A minibinder against a Lentisphaerota acetyltransferase

The target, a GNAT family N-acetyltransferase from Lentisphaerota, has this sequence: MMQMRQYQERDLECIVALANKAWRDIRKMSRQALGNKISDVLNPQGDAVSKGEQVRAMALKAPENFMVCEDAGQVVGFICFWMDKQTGVGEIGNNAADADSGLKGIGQMMYRAVLSHFKANGIKVACVSTGLDPAHERARKAYVRAGFNRSLSSIRYYMDLSEYIPPQQAE

The starting binder, 74 residues long, is: MHTPKELRDFFRDIQGFYFYLRNRYGRLSFSQVLRYARDFLKENKKYKGFSEDDLKDAIKILFNMFDDDFFFFR

Modelled complex:
């Protein structure tokens, strides 16, 4: 039976592995969109391991900002979050479910648990960010299903300066 | 030479400041957040033993976990 609980130190290597697995397609799409030169500068640790190491760094600094979903003693999902009780705004950060578990509804269970936690702590507005690209389509659908129905969009542009030739003025 | 509690308290306050900026000003660049955070560190005497690198590391972690996936920092 799937259940939500607080992250504990023993969960670390499992959530690192889940993150690397879940971000595999996202990292691949990013590399296709940006090209190898830009991607190598932005992601020197490599596409296969960089998300897991980012999750490790956060979990070591703020373990209280994580919950995990567990089924039969196995961690099958993690979710990172933040609450600002002064403003009443809560934020869902990186989260992932084990696609190989065969389980359904892990993500929705995690969102429900965090949103309930937010509401119990006086949070008035919940936020989450994800990409507009095809690799994030599953995440976008999951957030809409969880009840996120308002959005603002932005776009980030990149340039490989090895190809840049400054314009010359006419003589 | 910070205790684990001091490191966690520092990170928690930088988290609050990061989200304060984000909620007030919208999406800011790493350099913009770092500039504001230097002023925060300068005016908060309980963190006077923390370095510029400690600040950069905290902000990098937050960008990686809560901002666009296209921010990749060493």

The site combines a target helix carrying Gln54, Met58 and Lys61 with strands carrying Trp82, Glu91 and Asn94. The binder lays its first and third helices here, while its tail reaches toward the target's Leu42 and Asn43. All structures and binding outcomes here are computed predictions, not measurements. Each round applies edits to the parent, the best design so far.

The first round models Arg8Ile/Arg27Gln/Met65Glu, which appears to impair binding severely. No reliable pose emerges. In the parent, Arg8 pairs with target Glu64, Arg27 hydrogen-bonds to target Ser154, and Met65 nestles among target Val55, Met58, Phe66 and Cys80. A carboxylate in that greasy pocket is a plausible culprit, though the edits are not tested separately.

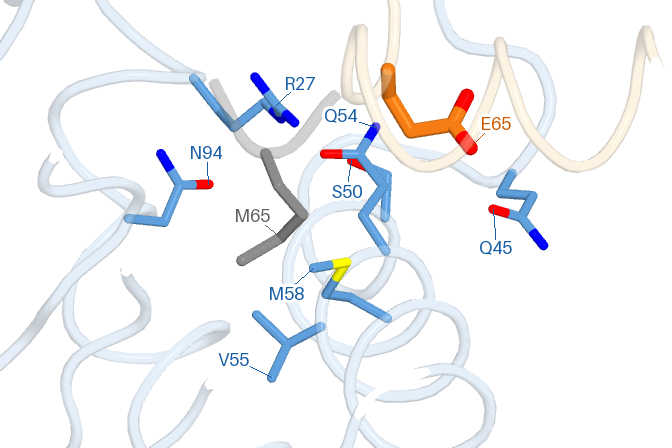
Met65Glu near target Val55, Met58 and Asn94, overlaid on the parent's pose, with the old side chain gray, the new orange and target residues blue. In every panel, a dashed line is a polar contact in that particular model; a bond that most other predictions lack is treated as absent in the text.

Following Phe66Leu/Phe72Tyr, the target is predicted to be bound far worse than by the parent, and the model cannot place the binder confidently. Binder Phe66 normally lies against target Met58, Cys80, Phe81, Trp82 and the strand from Glu91 to Gly93. Leucine may be too small to cover that surface, although tyrosine also adds a hydroxyl where Phe72 meets target Arg27, Leu42 and Asn43.

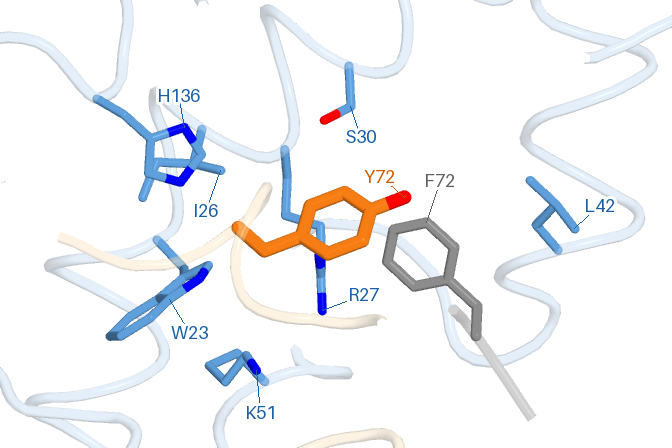
Phe72Tyr near target Trp23, Arg27 and Leu42, overlaid on the parent's pose.

Predicted affinity after Gly16Leu/Phe72Trp stands about level with the parent's. Leucine in the first helix rests on target Trp82, which glycine only grazed. However, Trp72 finds no lasting contact, and binder Gln15 loses its hydrogen bond to target Asn65. Gains and losses may cancel, and the parent stays.

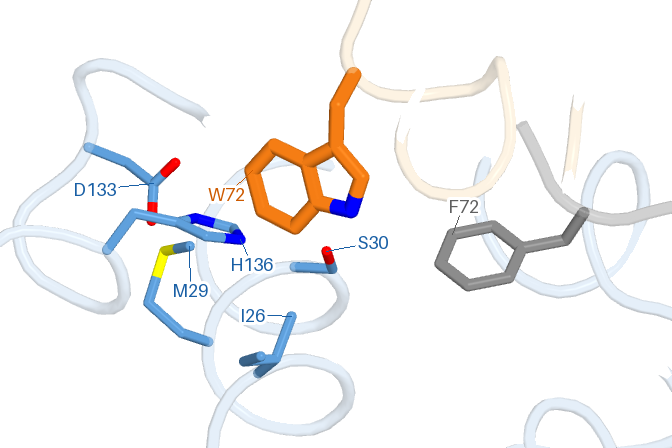
Phe72Trp near target Ile26, Met29 and Ser30, with the parent overlaid on the new pose.

Given Gln15Met/Phe72Val, the model expects improved binding. Methionine gives up the hydrogen bond to target Asn65 but still lies on Trp82, and its flexible, nonpolar chain plausibly suits an indole ring better than an amide does. Val72 merely brushes target Ser30, so the old phenylalanine's contacts seem dispensable. Both edits are carried forward.

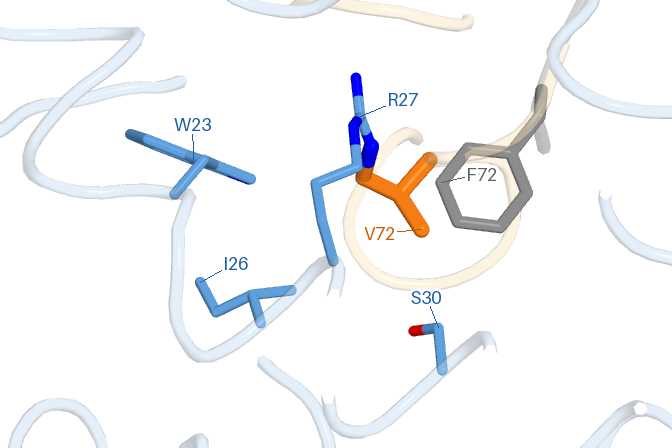
Phe72Val near target Trp23, Arg27 and Ser30, with the parent overlaid on the new pose.

Next comes Phe11Tyr/Phe19Gln, which appears to weaken modeled binding greatly and leaves no dependable pose. Both rings belong to the first helix: Phe11 sits against target Met58, Lys61 and Ala62, and Phe19 against Trp82 and Glu91. A hydroxyl could crowd the first spot, while glutamine removes the aromatic face from the second.

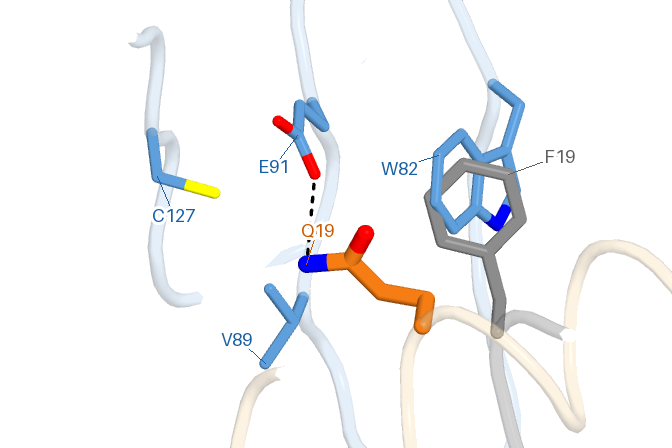
Phe19Gln beside target Trp82, Val89 and Glu91.

With Phe19Tyr/Asn23Ser/Phe73Leu, the target is expected to be held much less well than by the parent. The binder shifts. Tyr19 keeps target Trp82 but leaves Glu91, which now pairs with binder Arg27. Ser23, like the asparagine, makes only glancing contacts, and Leu73 loses the tail's hold on target Ser30 and Asn43. The new salt bridge apparently cannot repay the lost packing.

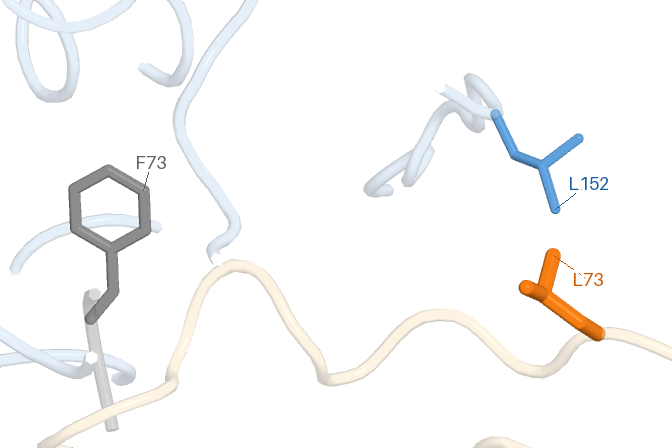
Phe73Leu near target Leu152, with the parent overlaid on the new pose.

Computed affinity after Phe19His/Asn64Trp/Asp69His stands above the parent's. His19 retains both target Trp82 and Glu91, offering a compact ring with some polarity beside the carboxylate. Trp64, in the third helix, keeps the backbone hydrogen bond to target Lys51 and the contact with Gln54, and its broad ring also reaches Val49. His69 settles against target Gly131, whereas aspartate only skimmed Trp23 and Asn94. Added packing may explain the gain, and all three edits enter the parent.

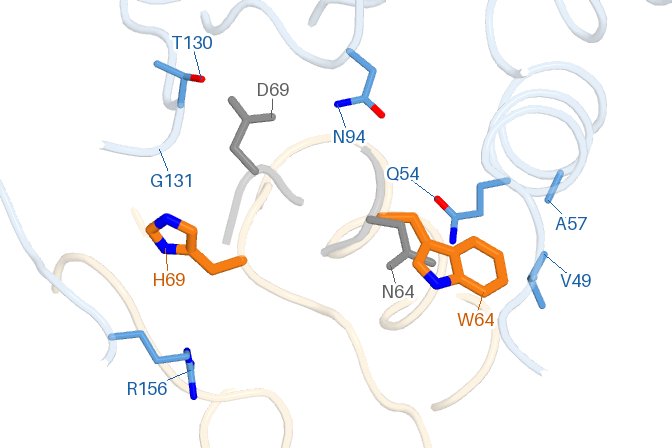
Asn64Trp and Asp69His with target Val49, Gln54 and Gly131.

For Phe11Tyr/Arg22Ala/Phe71Asp, the model expects sharply diminished binding and offers no trustworthy pose. Alanine removes the salt bridge from binder Arg22 to target Glu91, and aspartate puts a charge where Phe71 lightly met target Leu42, Asn43 and Tyr158. Tyr11 recurs with different companions, which raises suspicion of its hydroxyl without proving anything.

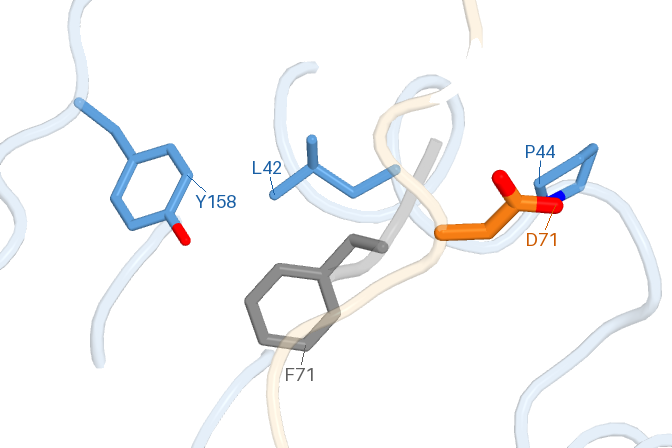
Phe71Asp near target Leu42, Pro44 and Tyr158.

Modeling Arg8Ser/Trp64Arg/Phe73Met suggests heavily impaired binding. In a shifted pose, Ser8 hydrogen-bonds to the backbone of target Lys61, replacing arginine's packing on Lys61 and Pro63. Arg64 keeps target Lys51 and Gln54 but loses Val49, consistent with a broad nonpolar ring being useful there. Met73 just grazes target Trp23, from a position that had no stable contact in this parent.

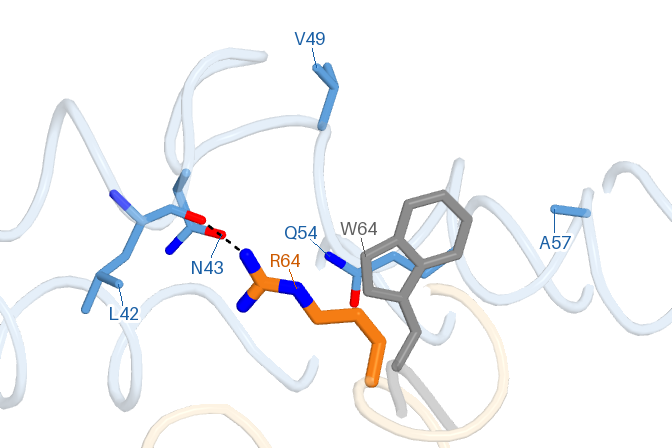
Trp64Arg near target Val49, Gln54 and Ala57.

Following Met15Phe/His69Lys, the target is predicted to be bound far more weakly than by the parent, with no credible pose. Binder Met15 by now fits between target Met58 and Trp82, where a rigid ring may not follow the same path. Lysine also replaces the ring resting on target Gly131 with a long charged chain. Either could be responsible.

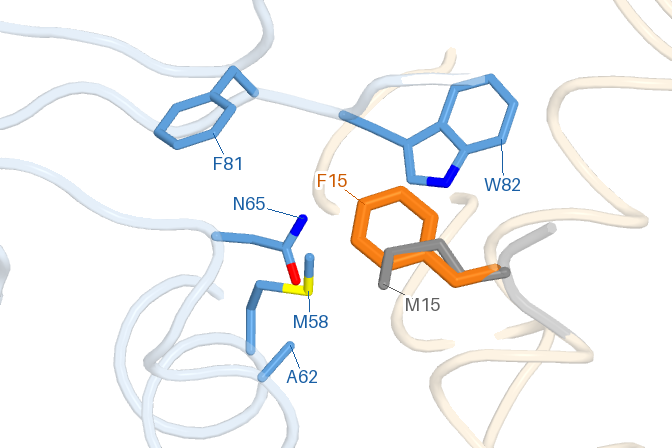
Met15Phe among target Met58, Ala62 and Trp82.

Expected affinity after Arg8Ala/Gly16Thr/Ile61Leu is roughly that of the parent, which is retained. Leu61 covers target Ala57, Met58 and Lys61 just as isoleucine does, and Thr16 only brushes Trp82. Ala8 loses its target contacts, while binder Asp68 gains a hydrogen bond to target Trp23. Arg8 therefore seems nonessential, pointing toward the companion edits in earlier rounds that replaced it.

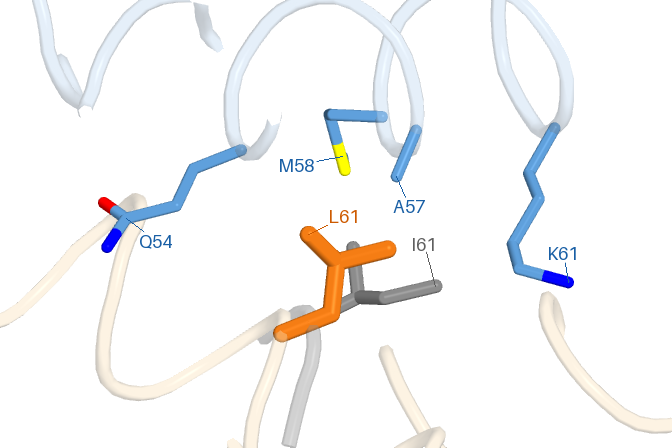
Ile61Leu against target Ala57, Met58 and Lys61.

Given Arg8Glu/His19Ile/Phe66Ile, the model expects much poorer binding and cannot settle on a pose. Both rings lying against target Trp82 and Glu91 become branched aliphatic chains, which probably match that surface less closely. Glu8 also brings negative charge near target Glu64.

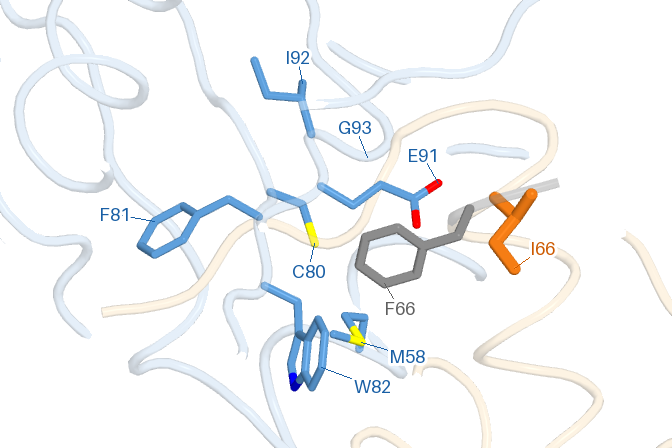
Phe66Ile near target Cys80, Trp82 and Gly93, overlaid on the parent's pose.

The next combination, Phe11Val/His19Trp/Val72Ile, appears to damage modeled binding badly, and the placement is again unreliable. Valine may fall short of target Met58 and Ala62, while tryptophan may be too bulky beside target Trp82 and Glu91. Isoleucine is a milder change to Val72, which in this parent rests on target Leu42.

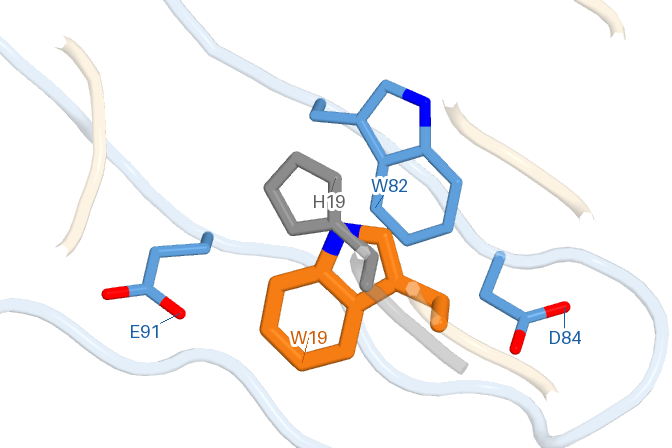
His19Trp beside target Trp82, Asp84 and Glu91.

After Phe11His/Asp68Ser, the target is expected to be bound far worse than by the parent, and no convincing pose is found. Histidine keeps a ring at position 11 but makes it smaller and more polar, probably a poor match for target Met58 and Ala62. Serine may also forfeit the hydrogen bond and packing between binder Asp68 and target Thr130.

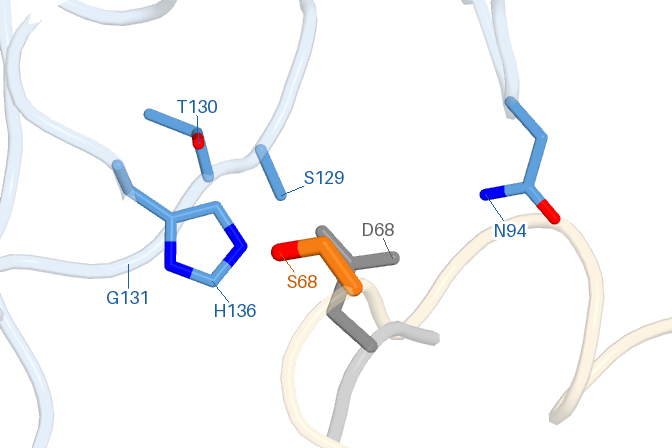
Asp68Ser near target Ser129, Thr130 and His136.

Predicted affinity after Gly16Asp/Met65Arg/Phe66Val falls far below the parent's, with no well-defined pose. Arginine brings charge into the nonpolar pocket of binder Met65, as glutamate did with the opposite sign. Valine removes the neighboring ring from the target's strands, and Asp16 adds another charge near target Trp82. Any of these could be costly.

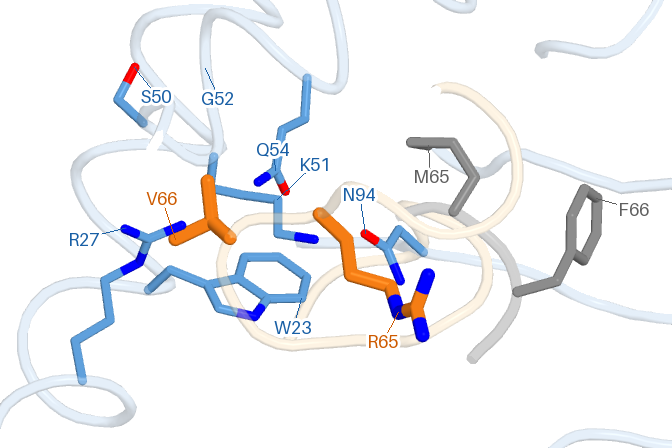
Phe66Val and Met65Arg near target Lys51, Gln54 and Asn94, overlaid on the parent's pose.

With Ile61Val/Phe66His, the model expects diminished binding. Val61 still meets target Ala57, Met58 and Lys61, but His66 keeps only Trp82 of phenylalanine's partners. The binder moves, and its Arg8, Phe11 and Met15 lose packing on target Lys61, Met58 and Trp82, respectively. New contacts with target Asp84 and a salt bridge from binder Asp57 to Lys61 do not appear to compensate. The smaller, polar ring may seat the binder less well.

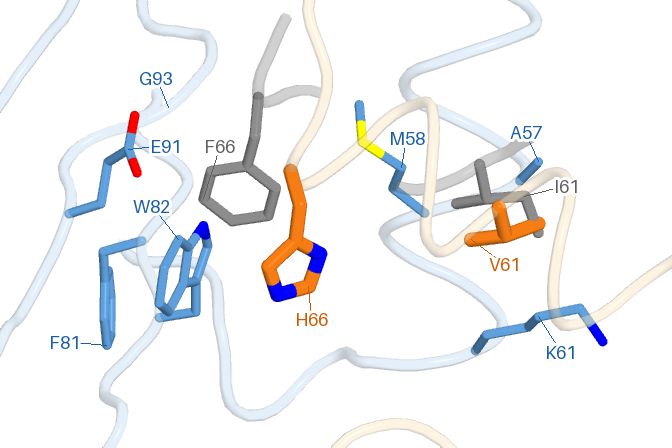
Phe66His and Ile61Val with target Met58, Lys61, Trp82 and Glu91.

Arg27Glu/Ala58Asp is modeled next, and it appears to enhance binding. In the third helix, Asp58 forms a salt bridge with target Lys61, where alanine had no lasting contact. Glu27, in a loop, keeps the hydrogen bond to target Ser154 despite the reversed charge, and binder Phe70 comes to rest on target Arg156. Better charge matching is a reasonable inference, and both edits are kept.

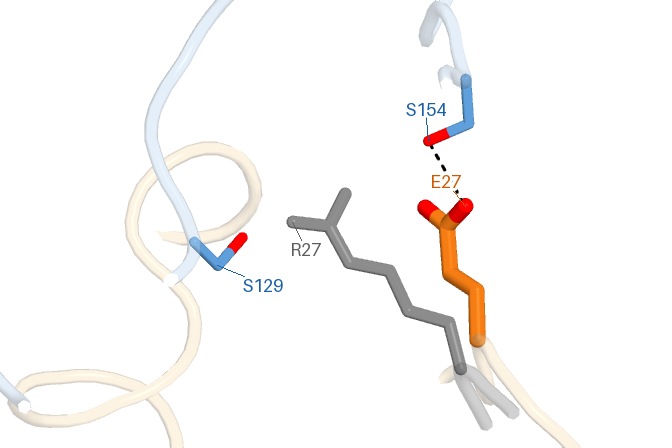
Arg27Glu near target Ser129 and Ser154.

Following Asn23Gly/Asp58Asn, the target is predicted to be bound about as well as by the parent, which stays. Asn58 hydrogen-bonds to target Lys61, so a neutral partner may suffice there. Gly23 gives up only faint contacts with target Trp82 and Val89. Binder Asp68 gains target His136, while binder Phe66 loses Met58 and Phe70 loses Arg156, with little net effect.

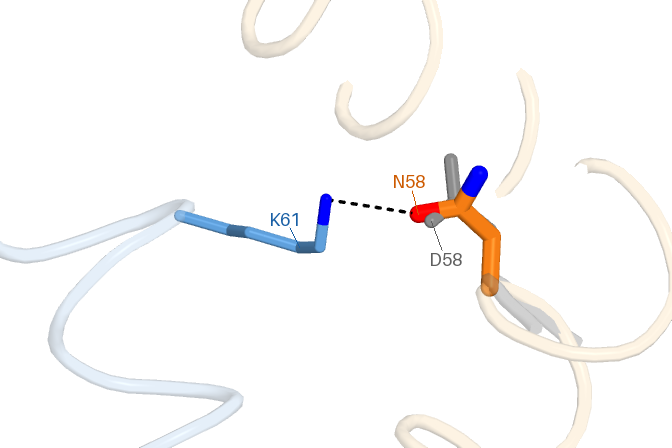
Asp58Asn beside target Lys61.

The best design overall carries Gln15Met/Phe19His/Arg27Glu/Ala58Asp/Asn64Trp/Asp69His/Phe72Val. It is predicted to bind far better than the start, with a confidently modeled interface. Its sequence is: MHTPKELRDFFRDIMGFYHYLRNRYGELSFSQVLRYARDFLKENKKYKGFSEDDLKDDIKILFWMFDDHFFVFR

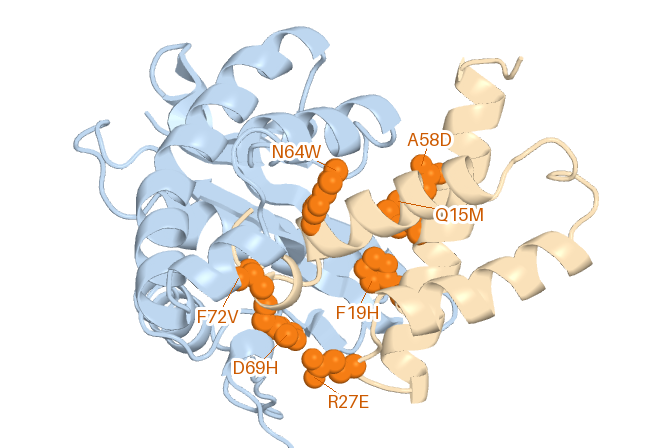
The final complex, with the target pale blue, the binder pale orange and side chains that differ from the start as orange spheres.

What the predictions favor is a nonpolar core, although edits always came in groups and individual roles remain inferred. Binder Phe11 and a leucine or isoleucine at 61 cover the target helix around Met58. Met65 fills the pocket by target Val55 and Cys80 while its backbone pairs with Asn94, and binder Phe66 spreads over the strands. Target Trp82 seems well served by flexible Met15 and a compact ring, His19, and target Val49 by the broad ring of Trp64.

Around this core, the predictions favor polar partners: binder Arg22 for target Glu91, aspartate or asparagine at 58 for target Lys61, and a hydrogen-bonding side chain at 27 for target Ser154. The final model also pairs binder Arg12 with target Glu64, and lays the tail's Phe70 on target Arg156 and Phe73 near target Leu34 and Leu42. Binder positions 8, 16, 23 and 72 tolerate some substitutions. The changes to avoid are charge at 65, smaller or more polar side chains at 11 and 66, and rings larger than phenylalanine's at 19, all of which occur only in designs predicted to bind worse.